Our target was a phytanoyl-CoA dioxygenase from Bacteroidota.

Target sequence: MTVQINTIKNQIDHLINLGFPELLKLSDQEYANTFRMIGDPTFPGYKNRFDFPVVVDPRLPVAELIAKAGINNYLKYNEIAHLSGGLPGPYIFFTHDSKRYASHSAASAVSKFAPDEVGCTLQELIFFYLYEPRFFEGISMDAILTNFRQDDYHPCIVRVTDRAEIGAHWHNDVSAGMNILSKGDCLYKFGLDGGNYFNKKNTVE

Starting nanobody, numbered sequentially along its chain: QVQLVETGGGLVQPGGSLRLSCTASGFTFRFHPMTWYRQAPGKQRELVAVIRAGDGRTNYTDSVRGRFTISRDNTKNMVYLQMNSLKPEDTAVYYCNVIFSDSWGQGTQVTVSS

Structure prediction before any mutation:
């Protein structure tokens, strides 16, 4: 609980330090207030399978996120489907910092997901990269709830050099260094109507 | 920045063969699918072939399937297009590309004529 709260606070501070409040025409304090949690929040335990929280602010355009993250994007935006989870306001998703699905294709990883496990969108992956670029060192990480083109491509973040790249992989492609990011099925929504939300399709609705 | 240099084009008779090469730099080559496109005079640029980043599986447009072979060498950062049984309708400028991006080289001219 305390470690997760400190992680969340550090992530919000990171967004402030990157100048995201200015992009929304908010003061730093007004921006921070949008991440208010009611009472003592209870996060899903997941028995330590998804205990790393990631703050997402869907109010920020993905192009601005990519620019702030210093990422070279090779994908055309008009060919991307399900870029975001569809929530209108800030939320938390819960993931892991391990390479649990290293050397799996997206297809293989999905076949092994637990009932409370789902993939991530590209927007979610970008926020995770903004906070924790060290987890991307030397690899690619695929966002398998997002599609690219008519084919079964999924966007990925590649971080081998100092500058990350966004590309895509076929749903069935695999090699050493390719990884799949997954998350728990709960999203914690900030604000007065906030709390834990469980939805089997919480990233495509 | 992405840089792509295509070579190997030329004049060849119908039924002949050519091998195109693409030297790629400015990105992490091994993690990205690579493509070949072509553009005939007065026509739109069209996809010819795709090769996956990981397992190297390939796909082709119908008009070249069975005649062209895309391959890659991740140690040399190179993509190749072996073109066999060439036809006059294969006459075009050929371009390689990283995935399906807007980053283009100068291309290499292939002319199939008797």
């Amino acid at each position: 609980m305390t470690v997760q709260i400190n992680t969340i606070k550090n992530q919000i501070d990171h967004l402030i330090n990157l100048g995201f409040p200015e992009l929304l025409k908010l003061s730093d304090q007004e921006y921070a207030n949008t991440f208010r949690m009611i009472g003592d929040p209870t996060f899903p335990g997941y028995k330590n399978r998804f205990d790393f929280p990631v703050v997402v602010d869907p109010r920020l355009p993905v192009a601005e996120l990519i620019a702030k993250a210093g990422i070279n994007n090779y994908l055309k935006y008009n060919e991307i489907a399900h870029l975001s989870g569809g929530l209108p306001g800030p939320y938390i998703f819960f993931t892991h910092d391990s390479k649990r699905y290293a050397s799996h294709s997206a297809a293989s990883a999905v076949s092994k997901f637990a009932p409370d496990e789902v993939g991530c969108t590209l927007q979610e992956l970008i926020f995770f990269y903004l906070y924790e670029p060290r987890f991307f060192e030397g690899i690619s990480m695929d966002a398998i709830l997002t599609n690219f083109r008519q084919d079964d491509y999924h966007p990925c973040i590649v971080r081998v050099t100092d500058r990350a790249e966004i590309g895509a992989h076929w749903h069935n492609d695999v090699s050493a260094g390719m990884n799949i990011l997954s998350k728990g099925d709960c999203l914690y929504k900030f604000g007065l109507d906030g709390g834990n939300y469980f939805n089997k399709k919480n990233t495509v609705e | 920045q992405v840089q792509l240099v295509e070579t190997g084009g030329g004049l060849v008779q119908p039924g002949g063969s050519l091998r195109l090469s693409c030297t790629a730099s400015g990105f992490t080559f091994r993690f990205h699918p690579m493509t070949w496109y072509r553009q005939a005079p007065g026509k739109q640029r069209e996809l010819v072939a795709v090769i996956r980043a990981g397992d190297g599986r390939t796909n082709y447009t119908d008009s070249v399937r069975g005649r062209f072979t895309i391959s890659r060498d991740n140690t040399k950062n190179m993509v190749y297009l072996q073109m066999n049984s060439l036809k006059p309708e294969d006459t075009a400028v050929y371009y390689c590309n990283v995935i399906f991006s807007d980053s283009w080289g100068q291309g290499t001219q292939v002319t199939v004529s008797s």

Every structure and every verdict here came from computation, and no affinity was measured.

We began by changing the nanobody's threonine 28 to arginine and aspartate 55 to glutamate, and predicted binding was far weaker. In CDR1, Thr28 had rested against the target's Val158 and Val160 and hydrogen-bonded to its Glu165. Arginine may have been too long for that spot, but the candidate had no reliable pose to inspect.

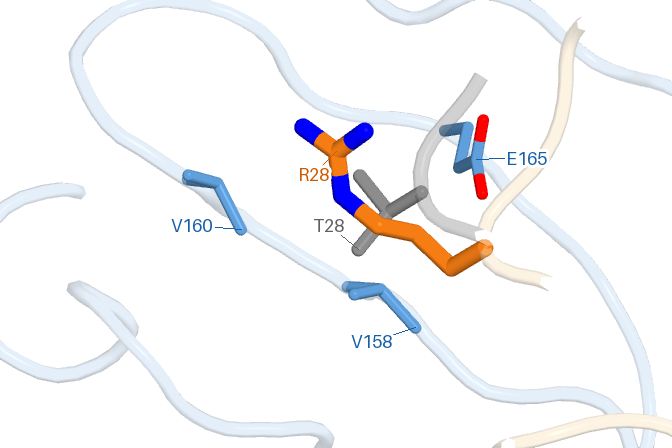
Threonine 28 to arginine near the target's Val158, Val160 and Glu165, with the old side chain gray, the new one orange and target residues blue. In every panel, a dashed line is a polar contact in that particular model; only those that persist from model to model count as bonds in the text.

Changing arginine 52 to histidine and aspartate 55 to leucine, both in CDR2, was expected to help. His52 kept contact with the target's Trp170 and traded Asp173 for Tyr153, while the binder's Arg57 settled against Trp170. Leu55 only grazed the target's Val174, but it removed a negative charge beside Asp173, plausibly relieving repulsion. This candidate became the template, the running best on which further changes were made.

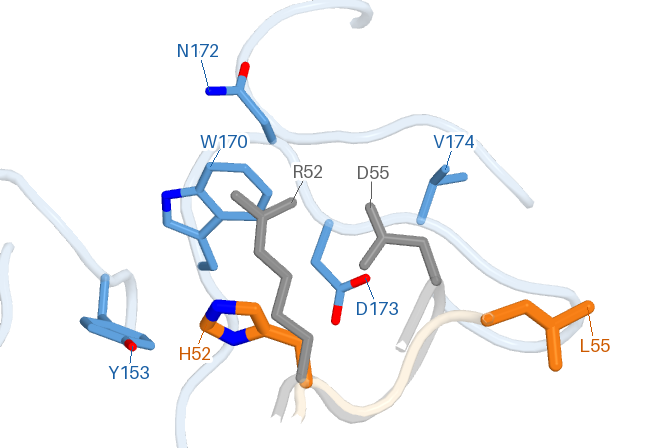
Arginine 52 to histidine and aspartate 55 to leucine, with the target's Tyr153, Trp170, Asp173 and Val174.

Histidine 52 to phenylalanine, with valine 98 to isoleucine, was computed to be highly unfavorable. Phe52 met the same target rings, Tyr153 and Trp170, but lacked histidine's polar nitrogens. In CDR3, Ile98 pressed on the target's Tyr74 while the binder's Ser101 lost it. Either change could have been responsible.

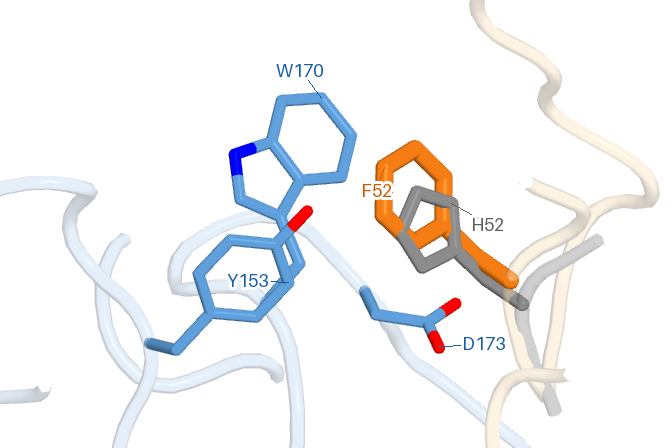
Histidine 52 to phenylalanine, beside the target's Tyr153 and Trp170.

With histidine 32 to serine and glycine 54 to histidine, the nanobody was much less likely to bind, by the model. His32 had touched the target's Tyr74 and hydrogen-bonded to Glu165, while Gly54's backbone bonded to the target's Asp173. No trustworthy pose emerged, so a shortened reach at 32 and crowding at 54 were only guesses.

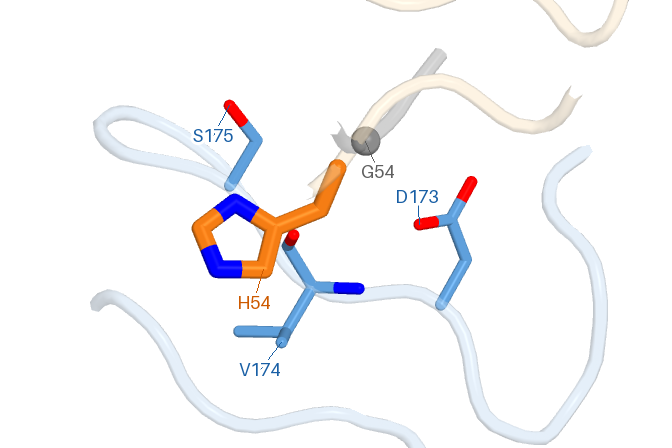
Glycine 54 to histidine, near the target's Asp173, Val174 and Ser175.

Next came threonine 28 to tyrosine and histidine 32 to lysine, predicted to be severely damaging. This replaced both side chains that had hydrogen-bonded to the target's Glu165, and the model could not place the nanobody with confidence. Lysine's complementary charge was apparently not enough.

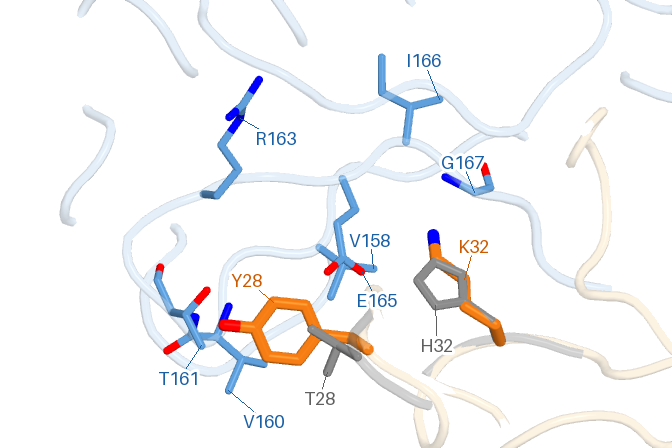
Threonine 28 to tyrosine and histidine 32 to lysine, overlaid on the template's pose near the target's Val158, Val160 and Glu165.

Leucine 55 to isoleucine and arginine 57 to leucine were together expected to hurt badly. Ile55 gained backbone hydrogen bonds with the target's Asp173 and Val174. Leu57 still lay against the target's Trp170 but could not make arginine's hydrogen bond to the Asn172 backbone. Farther off, the binder's Phe100 lost the target's Arg149 and Tyr153.

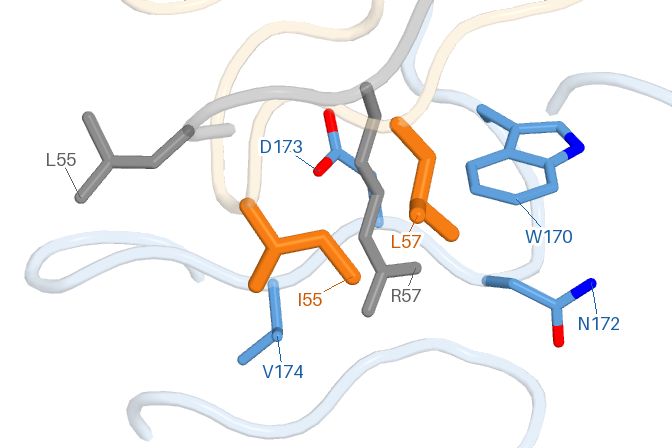
Leucine 55 to isoleucine and arginine 57 to leucine, along the target's Trp170, Asn172, Asp173 and Val174.

For histidine 52 to glutamine and arginine 57 to lysine, predicted binding was stronger. Gln52 stayed against the target's Tyr153 and Trp170, and added a hydrogen bond to Tyr153, a likely contributor. Lys57 kept the Trp170 contact and the positive charge while giving up the bond to the target's Asn172, so that bond seemed dispensable. Both changes were carried into the new template.

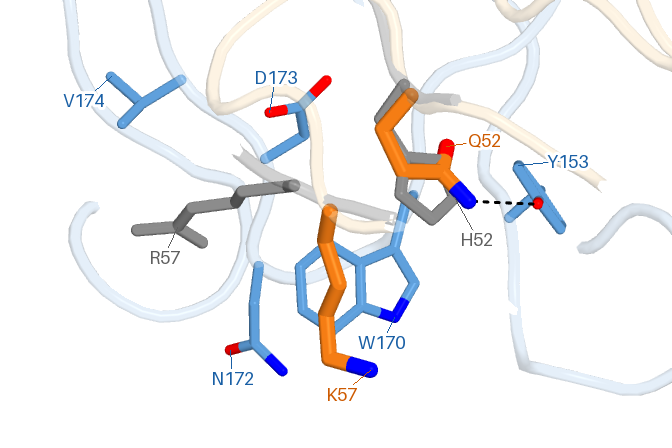
Histidine 52 to glutamine and arginine 57 to lysine, with the target's Tyr153, Trp170 and Asn172.

In CDR3, isoleucine 99 to phenylalanine and aspartate 102 to asparagine were computed to be strongly unfavorable. Ile99 had nestled among the target's Leu75, Phe148 and Ala168. The larger ring went to Arg149 and Tyr153 instead, and the binder's Phe100 shifted toward the target's Tyr74. Neutral Asn102 also forfeited the salt bridge to the target's Lys76.

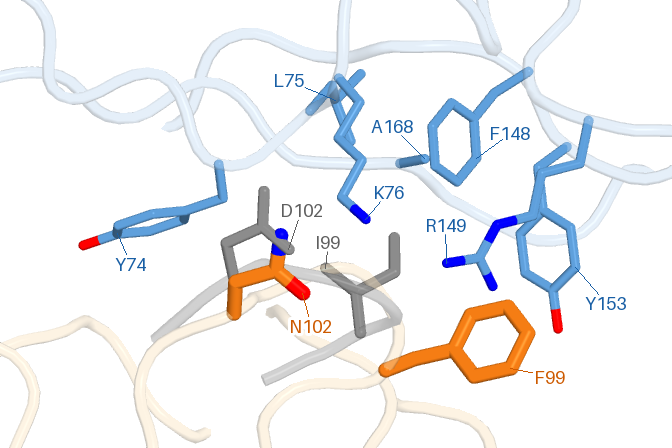
Isoleucine 99 to phenylalanine and aspartate 102 to asparagine, among the target's Leu75, Lys76, Phe148 and Tyr153.

Glycine 54 to serine, with serine 101 to histidine, left the nanobody far less likely to bind, by the model. Ser54 kept the backbone bond to the target's Asp173 and added a bond to Val174, and His101 still touched the target's Tyr74. The visible loss was next door, where the binder's Asp102 no longer paired with the target's Lys76.

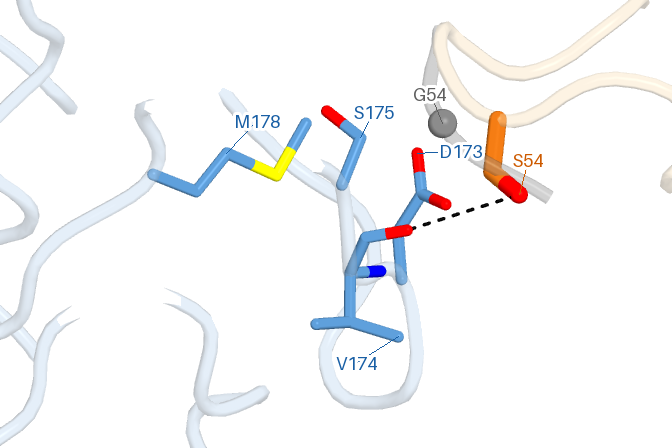
Glycine 54 to serine, beside the target's Asp173 and Val174.

We then saw phenylalanine 27 to glycine and serine 101 to aspartate, with much weaker predicted binding. Removing the CDR1 ring ended its contact with the target's Tyr74, and the framework's Val2 let go too. The binder's Asp101 and Val98 touched that tyrosine, but perhaps made a poorer hydrophobic cover.

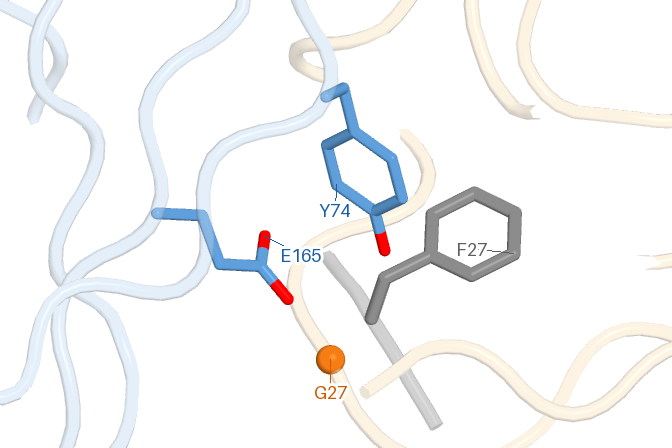
Phenylalanine 27 to glycine, with the target's Tyr74 and Glu165.

Phenylalanine 27 to leucine and proline 33 to tryptophan were predicted to be very damaging. Phe27 had leaned on the target's Tyr74, while Pro33 only brushed Tyr153 and Ala168. Tryptophan may have crowded the interface or unsettled CDR1, though without a dependable pose this remained conjecture.

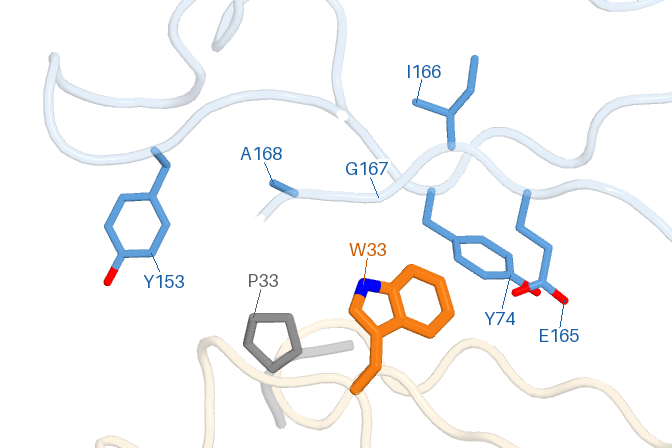
Proline 33 to tryptophan, near the target's Tyr153, Gly167 and Ala168.

Phenylalanine 31 to methionine, together with phenylalanine 100 to tryptophan, was expected to hurt greatly. Phe31 had filled a largely hydrophobic pocket formed by the target's Ile139, Ser140, Val158, Val160, Gly177 and Met178. Flexible methionine reached only Ser140 and Val158, though its backbone bond to His169 survived. Trp100 kept the target's Phe148 but swung from Arg149 and Tyr153 toward Tyr74 and Leu75.

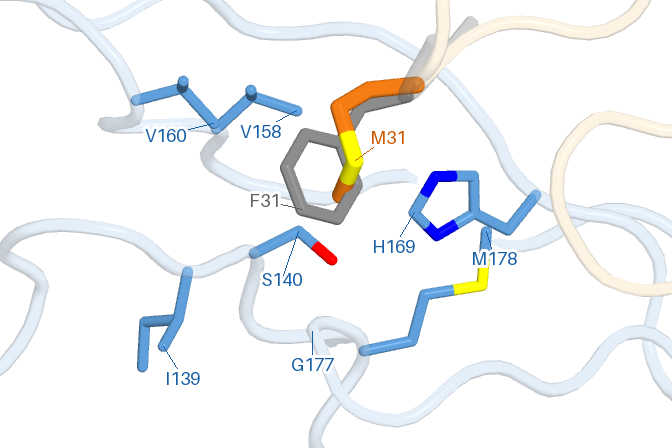
Phenylalanine 31 to methionine, among the target's Ile139, Ser140, Val158, Val160 and Met178.

Phenylalanine 31 to tyrosine and glycine 54 to glutamate made predicted binding far weaker, and no credible pose remained. Tyrosine would bring a hydroxyl into that greasy pocket, and glutamate an acid near the target's Asp173. Either could have been costly.

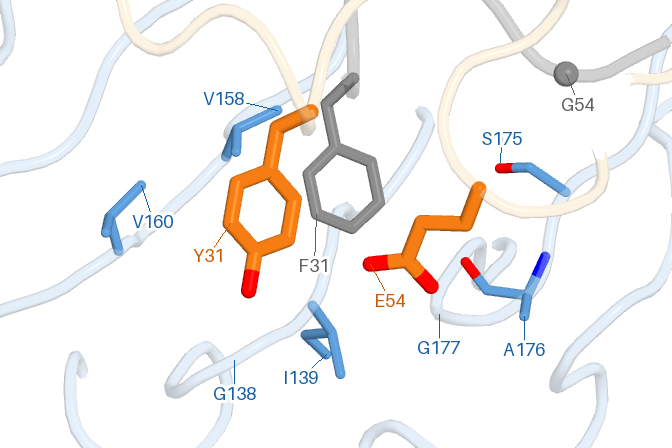
Phenylalanine 31 to tyrosine and glycine 54 to glutamate, with the target's Ile139, Val158, Val160 and Ser175.

Leucine 55 to phenylalanine, paired with serine 101 to aspartate, was computed to be very unfavorable. Phe55 kept its backbone bond to the target's Asp173 and exchanged packing against Val174 for a backbone bond. Asp101 all but lost the target's Tyr74, and the binder's Ile99 slid from the target's Ala168 toward Tyr153. Asp101 had now appeared in two poor candidates, though never alone.

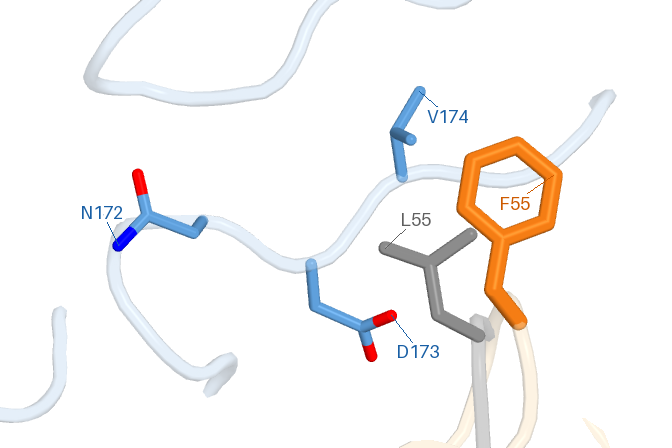
Leucine 55 to phenylalanine, beside the target's Asp173 and Val174.

Isoleucine 99 to leucine and phenylalanine 100 to leucine were expected to hurt, though more moderately. Leu99 left the target's Leu75, Phe148 and Ala168 for Tyr153, and Leu100 kept Phe148 but lost Arg149 and Tyr153. Shape seemed to matter here, beyond hydrophobicity.

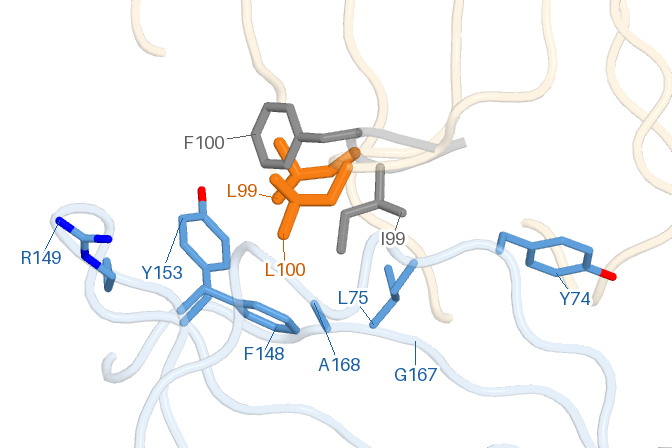
Isoleucine 99 and phenylalanine 100 each to leucine, with the target's Leu75, Phe148, Arg149 and Tyr153.

With glycine 54 to glutamate and phenylalanine 100 to tyrosine, binding was much less likely, by the model. Glu54 traded the target's Asp173 for Ser175 and Ala176. Tyr100 left the target's Arg149 and Tyr153 and hydrogen-bonded to the Ala168 backbone, while the binder's Ile99 lost Phe148 and Ala168. The new contacts apparently did not make up for the displaced ones.

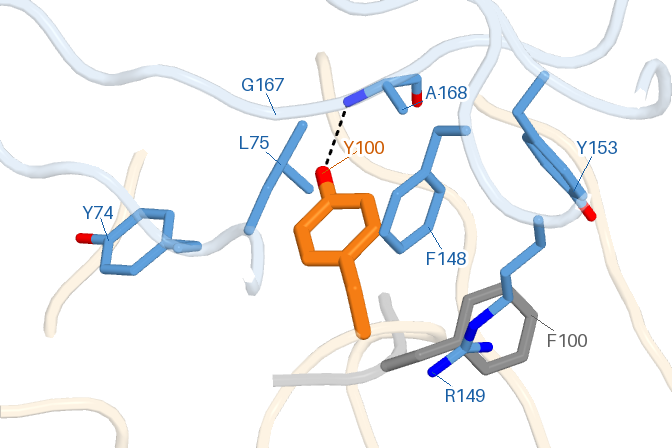
Phenylalanine 100 to tyrosine, among the target's Tyr74, Phe148, Arg149, Tyr153 and Ala168.

Phenylalanine 27 to isoleucine and leucine 55 to isoleucine were predicted to be tolerated, with essentially no difference. Ile27 still covered the target's Tyr74, although the binder's His32 lost it. Ile55 kept the target's Asp173 and Val174 and also reached Trp170. This hinted that Leu57 had been the larger problem in its earlier pairing with Ile55. The template stayed as it was.

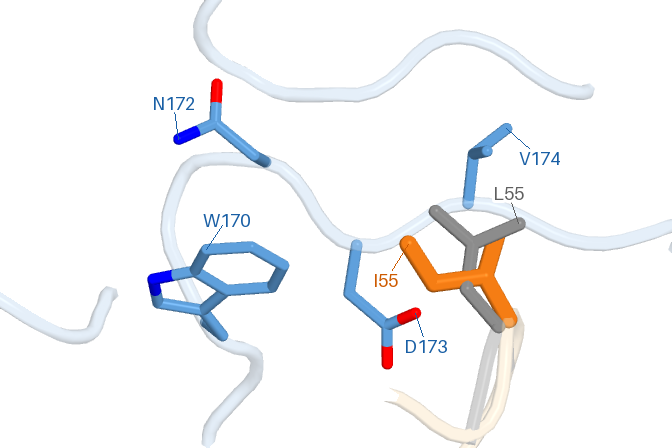
Leucine 55 to isoleucine, with the target's Trp170, Asp173 and Val174.

The best design overall therefore carried arginine 52 to glutamine, aspartate 55 to leucine and arginine 57 to lysine, all in CDR2. Its modelled interface was confident, and its predicted binding was far stronger than at the start.

Final sequence: QVQLVETGGGLVQPGGSLRLSCTASGFTFRFHPMTWYRQAPGKQRELVAVIQAGLGKTNYTDSVRGRFTISRDNTKNMVYLQMNSLKPEDTAVYYCNVIFSDSWGQGTQVTVSS

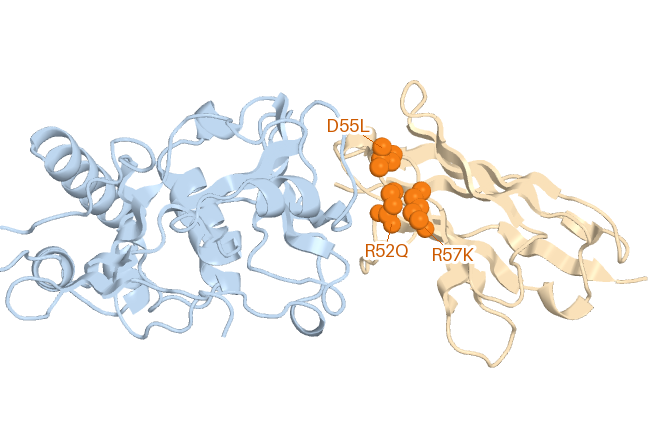
The whole final complex, with the target pale blue, the nanobody pale orange and the side chains that differ from the start as orange spheres.

So what did this target want? Changes always came in pairs, so single positions were judged by inference. In CDR1, the predictions favored Phe31 in the hydrophobic pocket, Thr28 and His32 bonding to the target's Glu165, and a hydrophobic residue at 27 against the target's Tyr74. In CDR2, they favored a polar Gln52 bonding to the target's Tyr153, glycine at 54, leucine or isoleucine at 55, and a long, positive side chain at 57 against the target's Trp170. In CDR3, they favored Ile99 and Phe100 around the target's Phe148, a small neutral Ser101, and Asp102 paired with the target's Lys76.

The things to avoid, by these predictions, were acids near the target's Asp173, bulk at binder positions 28, 33 and 54, and even conservative swaps at 31, 99 and 100.